# Reading a minibinder's interface with a GNAT acetyltransferase

The starting design is a 66-residue minibinder with three helices, set against a GNAT family N-acetyltransferase from Actinomycetes.

Target sequence: MDAPAGPSHLRAEPIDAERLRLEPLRVSHADELVTVLDDTTLHTYIGGRPATLEELRGRFDIKAGGCSADGVQTWLNWVIRVDGCAAGYVQATITPWPEGPRAELAWVVGVAHQRRGLAVESAAAVAQWLAARQVHHLVAHVHPDNTPSRVVAERVGMHPTDVIVDGETQWVRLPRHHKVRSNGPPAGP

Starting design: MREALFEFFSFWNESEESREFLRDLFREAKRTGDFSEFRRQIRRYAKYNNLSHISVEDVLEELRKQ

Computed backbone of the complex, before any changes:
């Protein structure tokens, strides 16, 4: 089930940003990222344990398929390239939603590359790329204590909600013209 | 939902080391009666592999069958 159908047919394409390039994820990126992701502290946040190269190749092969097995979700994954180095990855998972597709964003930057604003720049570039393709509804899930990721969500234009999923706050960005207001009288315009 | 579980286990079953990690995580949760670390690890793992729609409860139910 690789063929896209309808508005959920997007495929990751290269994205150029100011300091970095987002490369569509390929199996061969595992060779570069296996050491970048080889950190038990990092895996406290992303789950599992540091993968072997063979394991990472297998995961990337599945991700590179670009959609879930049932074809309902579109999977977009990019490797963050900066100064010739693979520094991490950024992903969008697009699901059908009542008023238009919803993209869930997630980002991982290797410890050696952190504190340089790469996650912000990457997530913002993905958000802009999605908006150009009419995907304006964004979500992310961020632990309240994860200040760097809260900054990323804020910089992408998301706002926290009262929805909590497994201890993480759901952050959202809705299309401006499609926001649902309270049932009270409008304040304006 | 069965397709999403198949995908989840495809990510976790690509090697004996990955299978043993999942088994150890589940055995420890059963031994202690405390599933909080298991749930957190499964949820985060699903999130970073495009599987945020999968429920931890469905993973638990499937593992109990094994």

The binder's first two helices lie near target Glu55, Arg59 and Ile62. Its third helix runs past target residues 44 to 48 and the acidic loop bearing Asp166 and Glu168, then reaches a set of strands. The loop that follows meets target Trp75.

Nothing here rests on a binding measurement: every structure and effect is a prediction. Mutations are always in the binder, and each mutant is built on and compared with the parent sequence, the best design up to that point.

## The end of helix 3 and its surroundings

The first mutant is p.Ser15Ala + p.Lys47Asn + p.Asn49Asp. Binder Ser15 hydrogen-bonds to target Glu55, Lys47 forms a salt bridge with target Glu168 and bonds to the His141 backbone, and Asn49 is peripheral. The combination is predicted to destabilize the complex. Ala15 cannot make the serine's bond, and Asn47 offers Glu168 only a neutral hydrogen bond, so weaker polar pairing is a plausible cause.

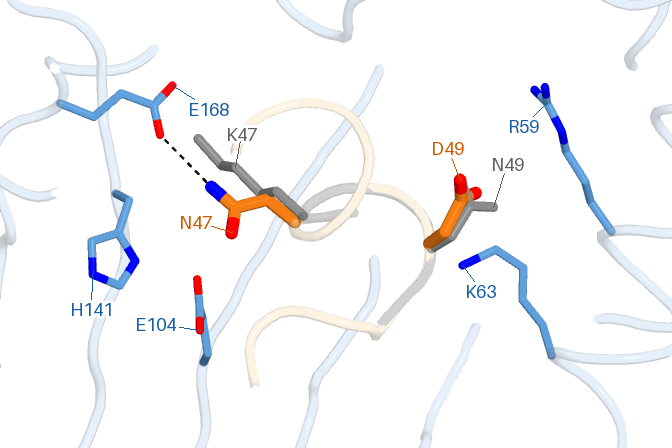
Binder p.Lys47Asn and p.Asn49Asp near target Lys63, His141 and Glu168, with old side chains in gray, new ones in orange and target residues in blue. Each close-up shows one of several predicted models, with close polar atoms joined by dashes; only those that persist from model to model count as bonds in the text.

In p.Glu17Arg + p.Tyr48Phe + p.Leu51Ile, the outgoing Glu17 bonds through its backbone to target Arg49, Tyr48 nestles against target Ile46, Ala106 and Val108, and Leu51 rests on target Trp75. This mutant is inferior by the score. Phe48 keeps the tyrosine's neighbors and Arg17 finds the backbone of target Pro50, but both Ile51 and binder Glu7 lose touch with Trp75, which may explain the decline.

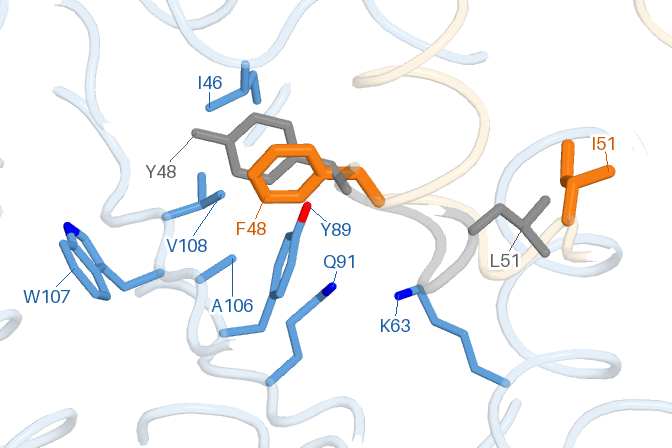
Binder p.Tyr48Phe and p.Leu51Ile, with target Ile46, Tyr89, Ala106 and Val108.

On its own, p.Tyr48His replaces that same tyrosine with a smaller, more polar ring. It is predicted to be tolerated, with no real change. His48 keeps target Ile46 and gives up Ala106 and Val108, but a hydrogen bond to target Tyr89 seems to compensate. The starting design remains the parent sequence.

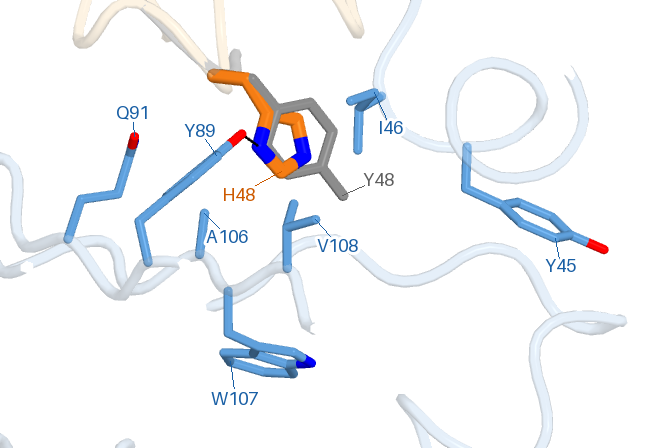
Binder p.Tyr48His among target Ile46, Tyr89, Ala106 and Val108.

The mutant p.Glu7Val + p.Glu14Leu + p.Tyr48Ile removes that ring along with Glu7, which bonds to the backbone of target Ala69, and Glu14, which pairs with target Arg59. By the model, it is far less likely to bind. The binder cannot be placed reliably, so no new contacts can be read and no single mutation blamed.

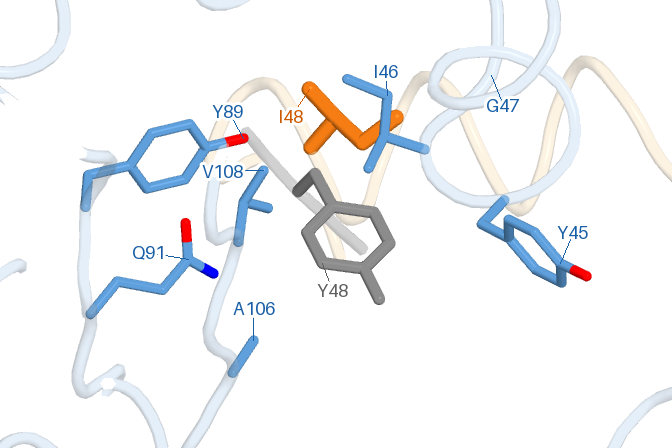
Binder p.Tyr48Ile laid onto the earlier design's pose, near target Ile46, Tyr89 and Val108.

## Along the target's glycine loop

Next comes p.Ser18Gly + p.Gln41Asn + p.Tyr48His. Binder Ser18 hydrogen-bonds to target Arg49 and Glu55, Gln41 bonds to the backbone of target Gly48, and Tyr48 sits by target Ile46. The trio is predicted to stabilize the complex and becomes the parent sequence. Gly18 largely lets go, the shorter Asn41 keeps its bond while settling against target Gly47, and His48 again reaches Tyr89. Since the histidine alone was neutral, the gain probably needs at least one of the other mutations.

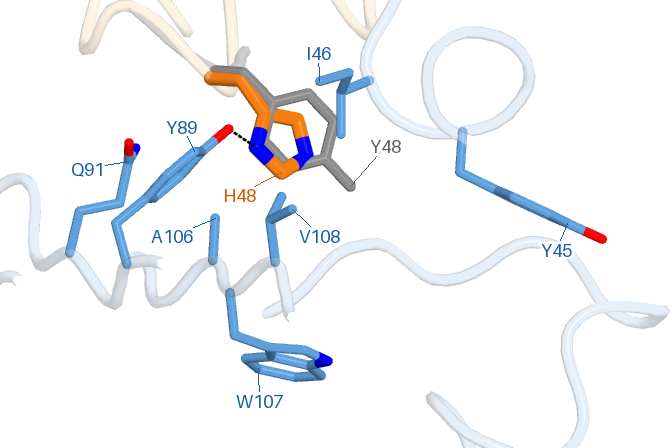
Binder p.Tyr48His, with target Ile46, Tyr89 and Gln91.

With p.Phe21Leu + p.Arg39Glu + p.Arg44Phe, the binder gives up a ring lying on target Gly48 and Arg49, an arginine skimming target Asp166, and Arg44, which links the backbone of target Thr44 with Glu168. The result is predicted to be severely damaging. Leu21 retains only Arg49, Glu39 makes no lasting contact, and Phe44 lies along the loop without the arginine's polar bonds. Losing positive charge beside an acidic patch is a likely contributor.

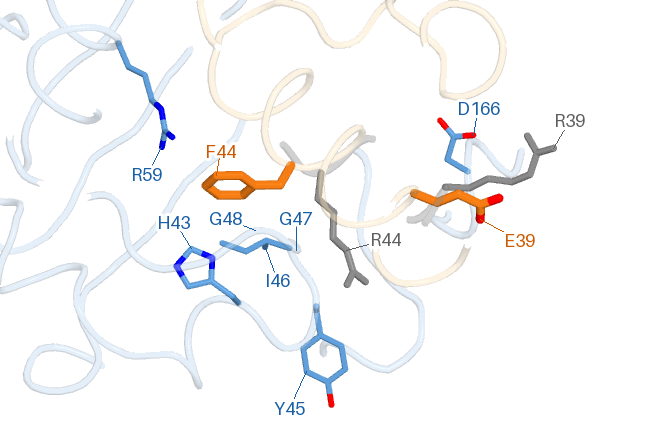
Binder p.Arg44Phe and p.Arg39Glu, with target Ile46, Gly47, Gly48 and Asp166.

Binder Tyr45 covers target Gly47 and Gly48 and hydrogen-bonds to target Arg59. Changing it by p.Tyr45Met leaves the score about level, and the parent sequence stands. Met45 still covers both glycines, while binder Trp12 picks up contact with Arg59. The tyrosine's hydroxyl therefore appears dispensable.

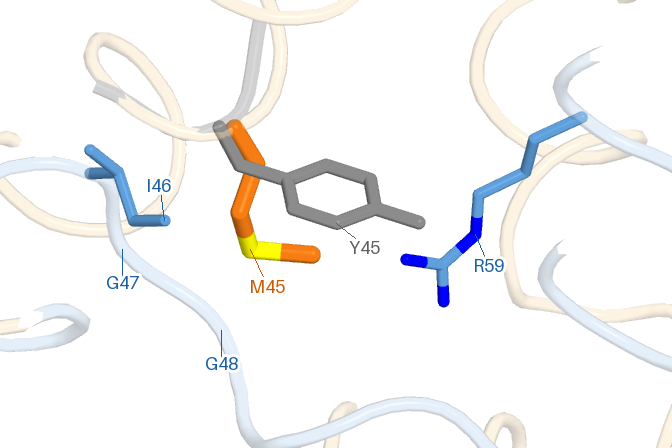
Binder p.Tyr45Met beside target Gly47, Gly48 and Arg59.

## The site between target Ile46 and Tyr89

The mutation p.His48Arg puts a long cation in place of the ring that touches target Ile46 and bonds to Tyr89. The mutant is less likely to bind, by the model. Arg48 reaches the backbone of target Gly47 but brings its charge close to target Arg59, and repulsion may outweigh the new bond.

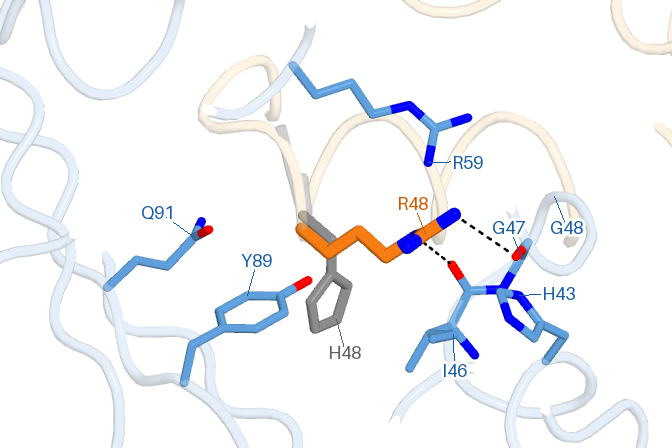
Binder p.His48Arg near target Ile46, Gly47, Arg59 and Tyr89.

The opposite charge, p.His48Asp, replaces the same histidine. It is predicted to destabilize the complex greatly, and no trustworthy placement emerges. A short carboxylate is probably a poor substitute for a ring among these largely nonpolar neighbors.

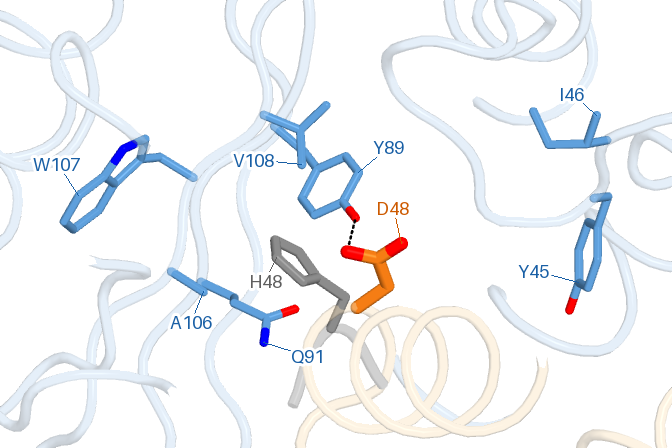
Binder p.His48Asp amid target Ile46, Tyr89, Ala106 and Val108.

## Facing the acidic residues

In p.Glu7Lys + p.Arg39His + p.Arg43Gln, the old Glu7 bonds to the backbone of target Ala69, Arg39 grazes target Asp166, and Arg43 forms a salt bridge with that aspartate. The mutant is inferior by the score. Lys7 shifts to target Ile62, His39 stays marginal, and Gln43 touches Asp166 without a charge to pair with it. The missing bridge may matter, though binder Glu14 also loses its bridge to target Arg59.

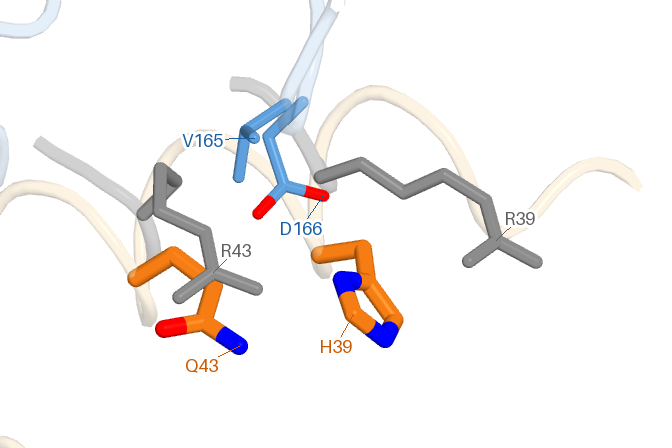
Binder p.Arg43Gln and p.Arg39His opposite target Val165 and Asp166.

The combination p.Arg39Tyr + p.Lys47Arg + p.Leu51Phe alters the arginine near target Asp166, the lysine paired with target Glu168, and the leucine on target Trp75. It is predicted to be damaging. Arg47 adds a salt bridge to target Glu104, and the two new rings meet the same partners as before. Binder Glu14 loses its contacts, but the cause of the drop is unclear.

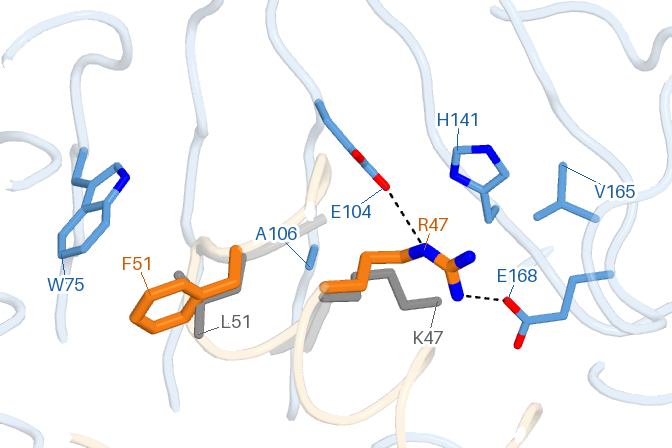
Binder p.Lys47Arg and p.Leu51Phe, with target Trp75, Glu104 and Glu168.

Taken alone, p.Lys47Arg replaces a lysine that lies against target Glu104 and Ala106 and pairs with Glu168. This is predicted to be advantageous and is carried forward. Arg47 bridges both glutamates and leans on target His141, probably because its broad guanidinium group can serve partners on either side. The previous setback thus points to Tyr39, Phe51 or the combination.

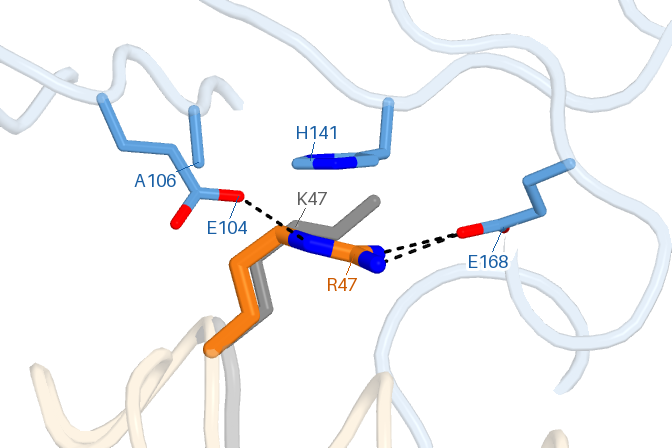
Binder p.Lys47Arg with target Glu104, Ala106, His141 and Glu168.

The mutant p.Arg44His + p.Tyr45Phe + p.Asn49Gln changes residues that contact, in turn, target Thr44 and Glu168, the glycines and Arg59, and Lys63. It is about as likely to bind, by the model, and is not kept. His44 still hydrogen-bonds to Thr44 and Glu168, Phe45 stays against Gly47 and Arg59, and Gln49 is peripheral. Preserving those polar links may be enough here, even without a salt bridge from position 44.

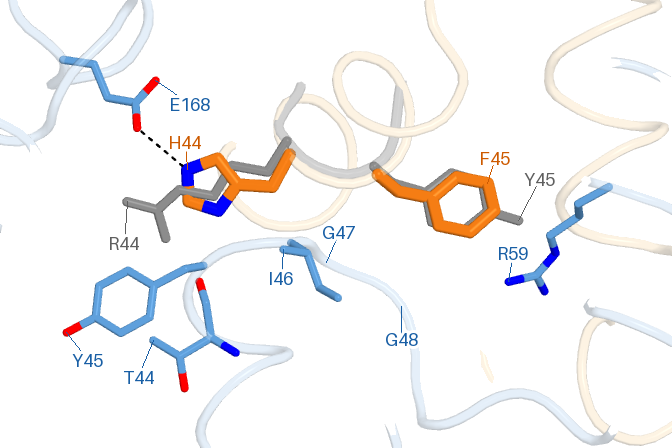
Binder p.Arg44His and p.Tyr45Phe near target Thr44, Gly47, Arg59 and Glu168.

Hydrophobic side chains arrive with p.Ser15Val + p.Arg39Ile + p.Arg47Met. Binder Ser15 bonds to target Arg49 and Glu55, Arg39 now pairs with target Asp166, and Arg47 spans target Glu104 and Glu168. The mutant is far inferior by the score. All those side-chain bonds vanish, and Met47 keeps only a backbone bond to target Gln91. Leaving acidic groups without partners probably costs heavily.

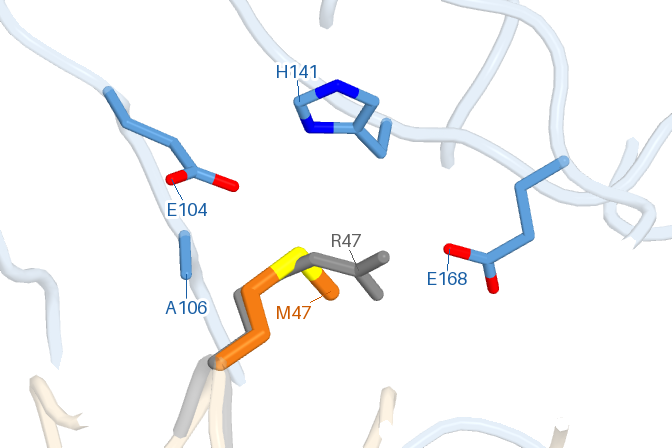
Binder p.Arg47Met facing target Glu104, His141 and Glu168.

## The rim and the middle of helix 3

In p.Glu7Met + p.Phe21His + p.His53Glu, the original Glu7 touches target Ala69 and Trp75, Phe21 lies over target Gly48 and Arg49, and His53 hydrogen-bonds to target Gln73. The mutant is superior by the score and takes over as the parent sequence. Met7 moves onto target Ile62, His21 keeps the old ring's contacts, and Glu53 stays by Gln73 without the bond. Nonpolar contact with Ile62 may help, although Lys7 reached it too in a losing mutant, and none of these mutations is isolated.

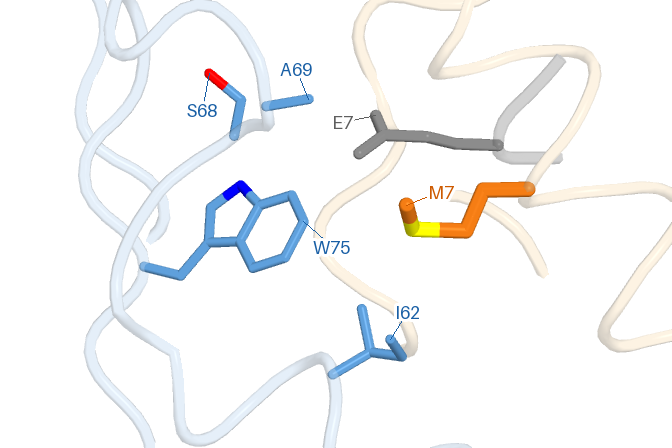
Binder p.Glu7Met with target Ile62, Ala69 and Trp75.

For p.Arg39Lys + p.Arg44Gln + p.Asn49His, the outgoing arginines pair with target Asp166 and Glu168, while Asn49 brushes target Arg59 and Lys63. The set is predicted to destabilize the complex. Both salt bridges go, though Gln44 still hydrogen-bonds to Glu168, and His49 rests against Arg59. His44 managed without its bridge, so the combined loss, or the new histidine, may be responsible.

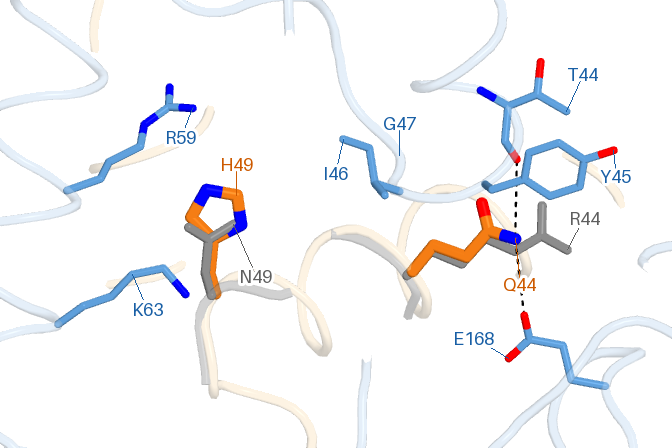
Binder p.Arg44Gln and p.Asn49His near target Thr44, Arg59 and Glu168.

The mutation p.Arg40Ala trims a side chain that lies against target His143 and bonds to the backbone of Asp166. It is predicted to be damaging. Ala40 scarcely reaches the target, and binder Asn50 and Ser52 rearrange their hydrogen bonds. The arginine's reach probably helps hold helix 3 against the acidic loop.

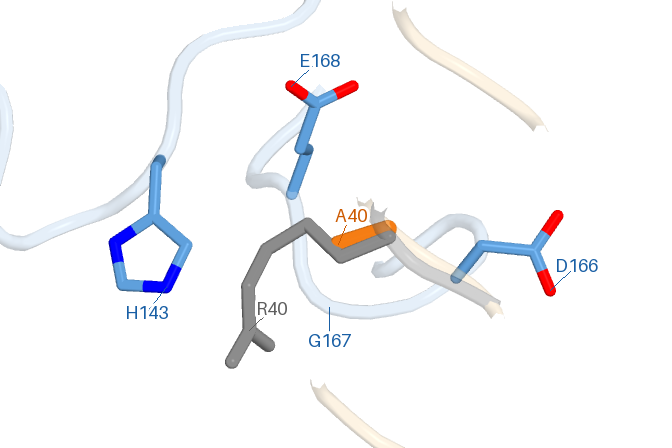
Binder p.Arg40Ala beside target His143 and Asp166.

## What the target asks of a binder

The best design carries p.Glu7Met + p.Ser18Gly + p.Phe21His + p.Gln41Asn + p.Lys47Arg + p.Tyr48His + p.His53Glu. It is far superior to the start by the score, and its interface is modelled with confidence.

Final design: MREALFMFFSFWNESEEGREHLRDLFREAKRTGDFSEFRRNIRRYARHNNLSEISVEDVLEELRKQ

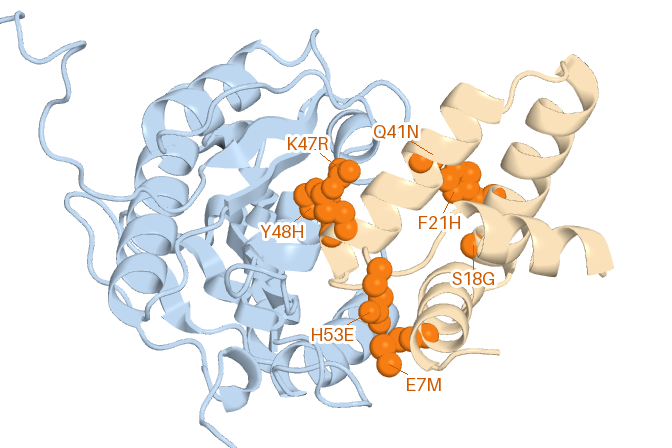
The final complex, with the target in pale blue, the binder in pale orange and side chains that differ from the start as orange spheres.

The predictions favor a positively charged helix 3 facing target Glu104, Asp166 and Glu168. Single mutations support arginine at binder positions 40 and 47, while the case for 39, 43 and 44 rests on combined changes. Position 48 suits a ring, histidine or tyrosine, beside target Ile46. Position 45 accepts tyrosine, methionine or phenylalanine against the glycine loop.

Around this core, the favored design has Met7 and Phe11 on target Ile62, Ser15 bonded to target Arg49 and Glu55, and Asn50 against target Trp75. The predictions argue against arginine or aspartate at binder position 48, against shortening Arg40, and against swapping the acid-facing arginines for hydrophobic side chains.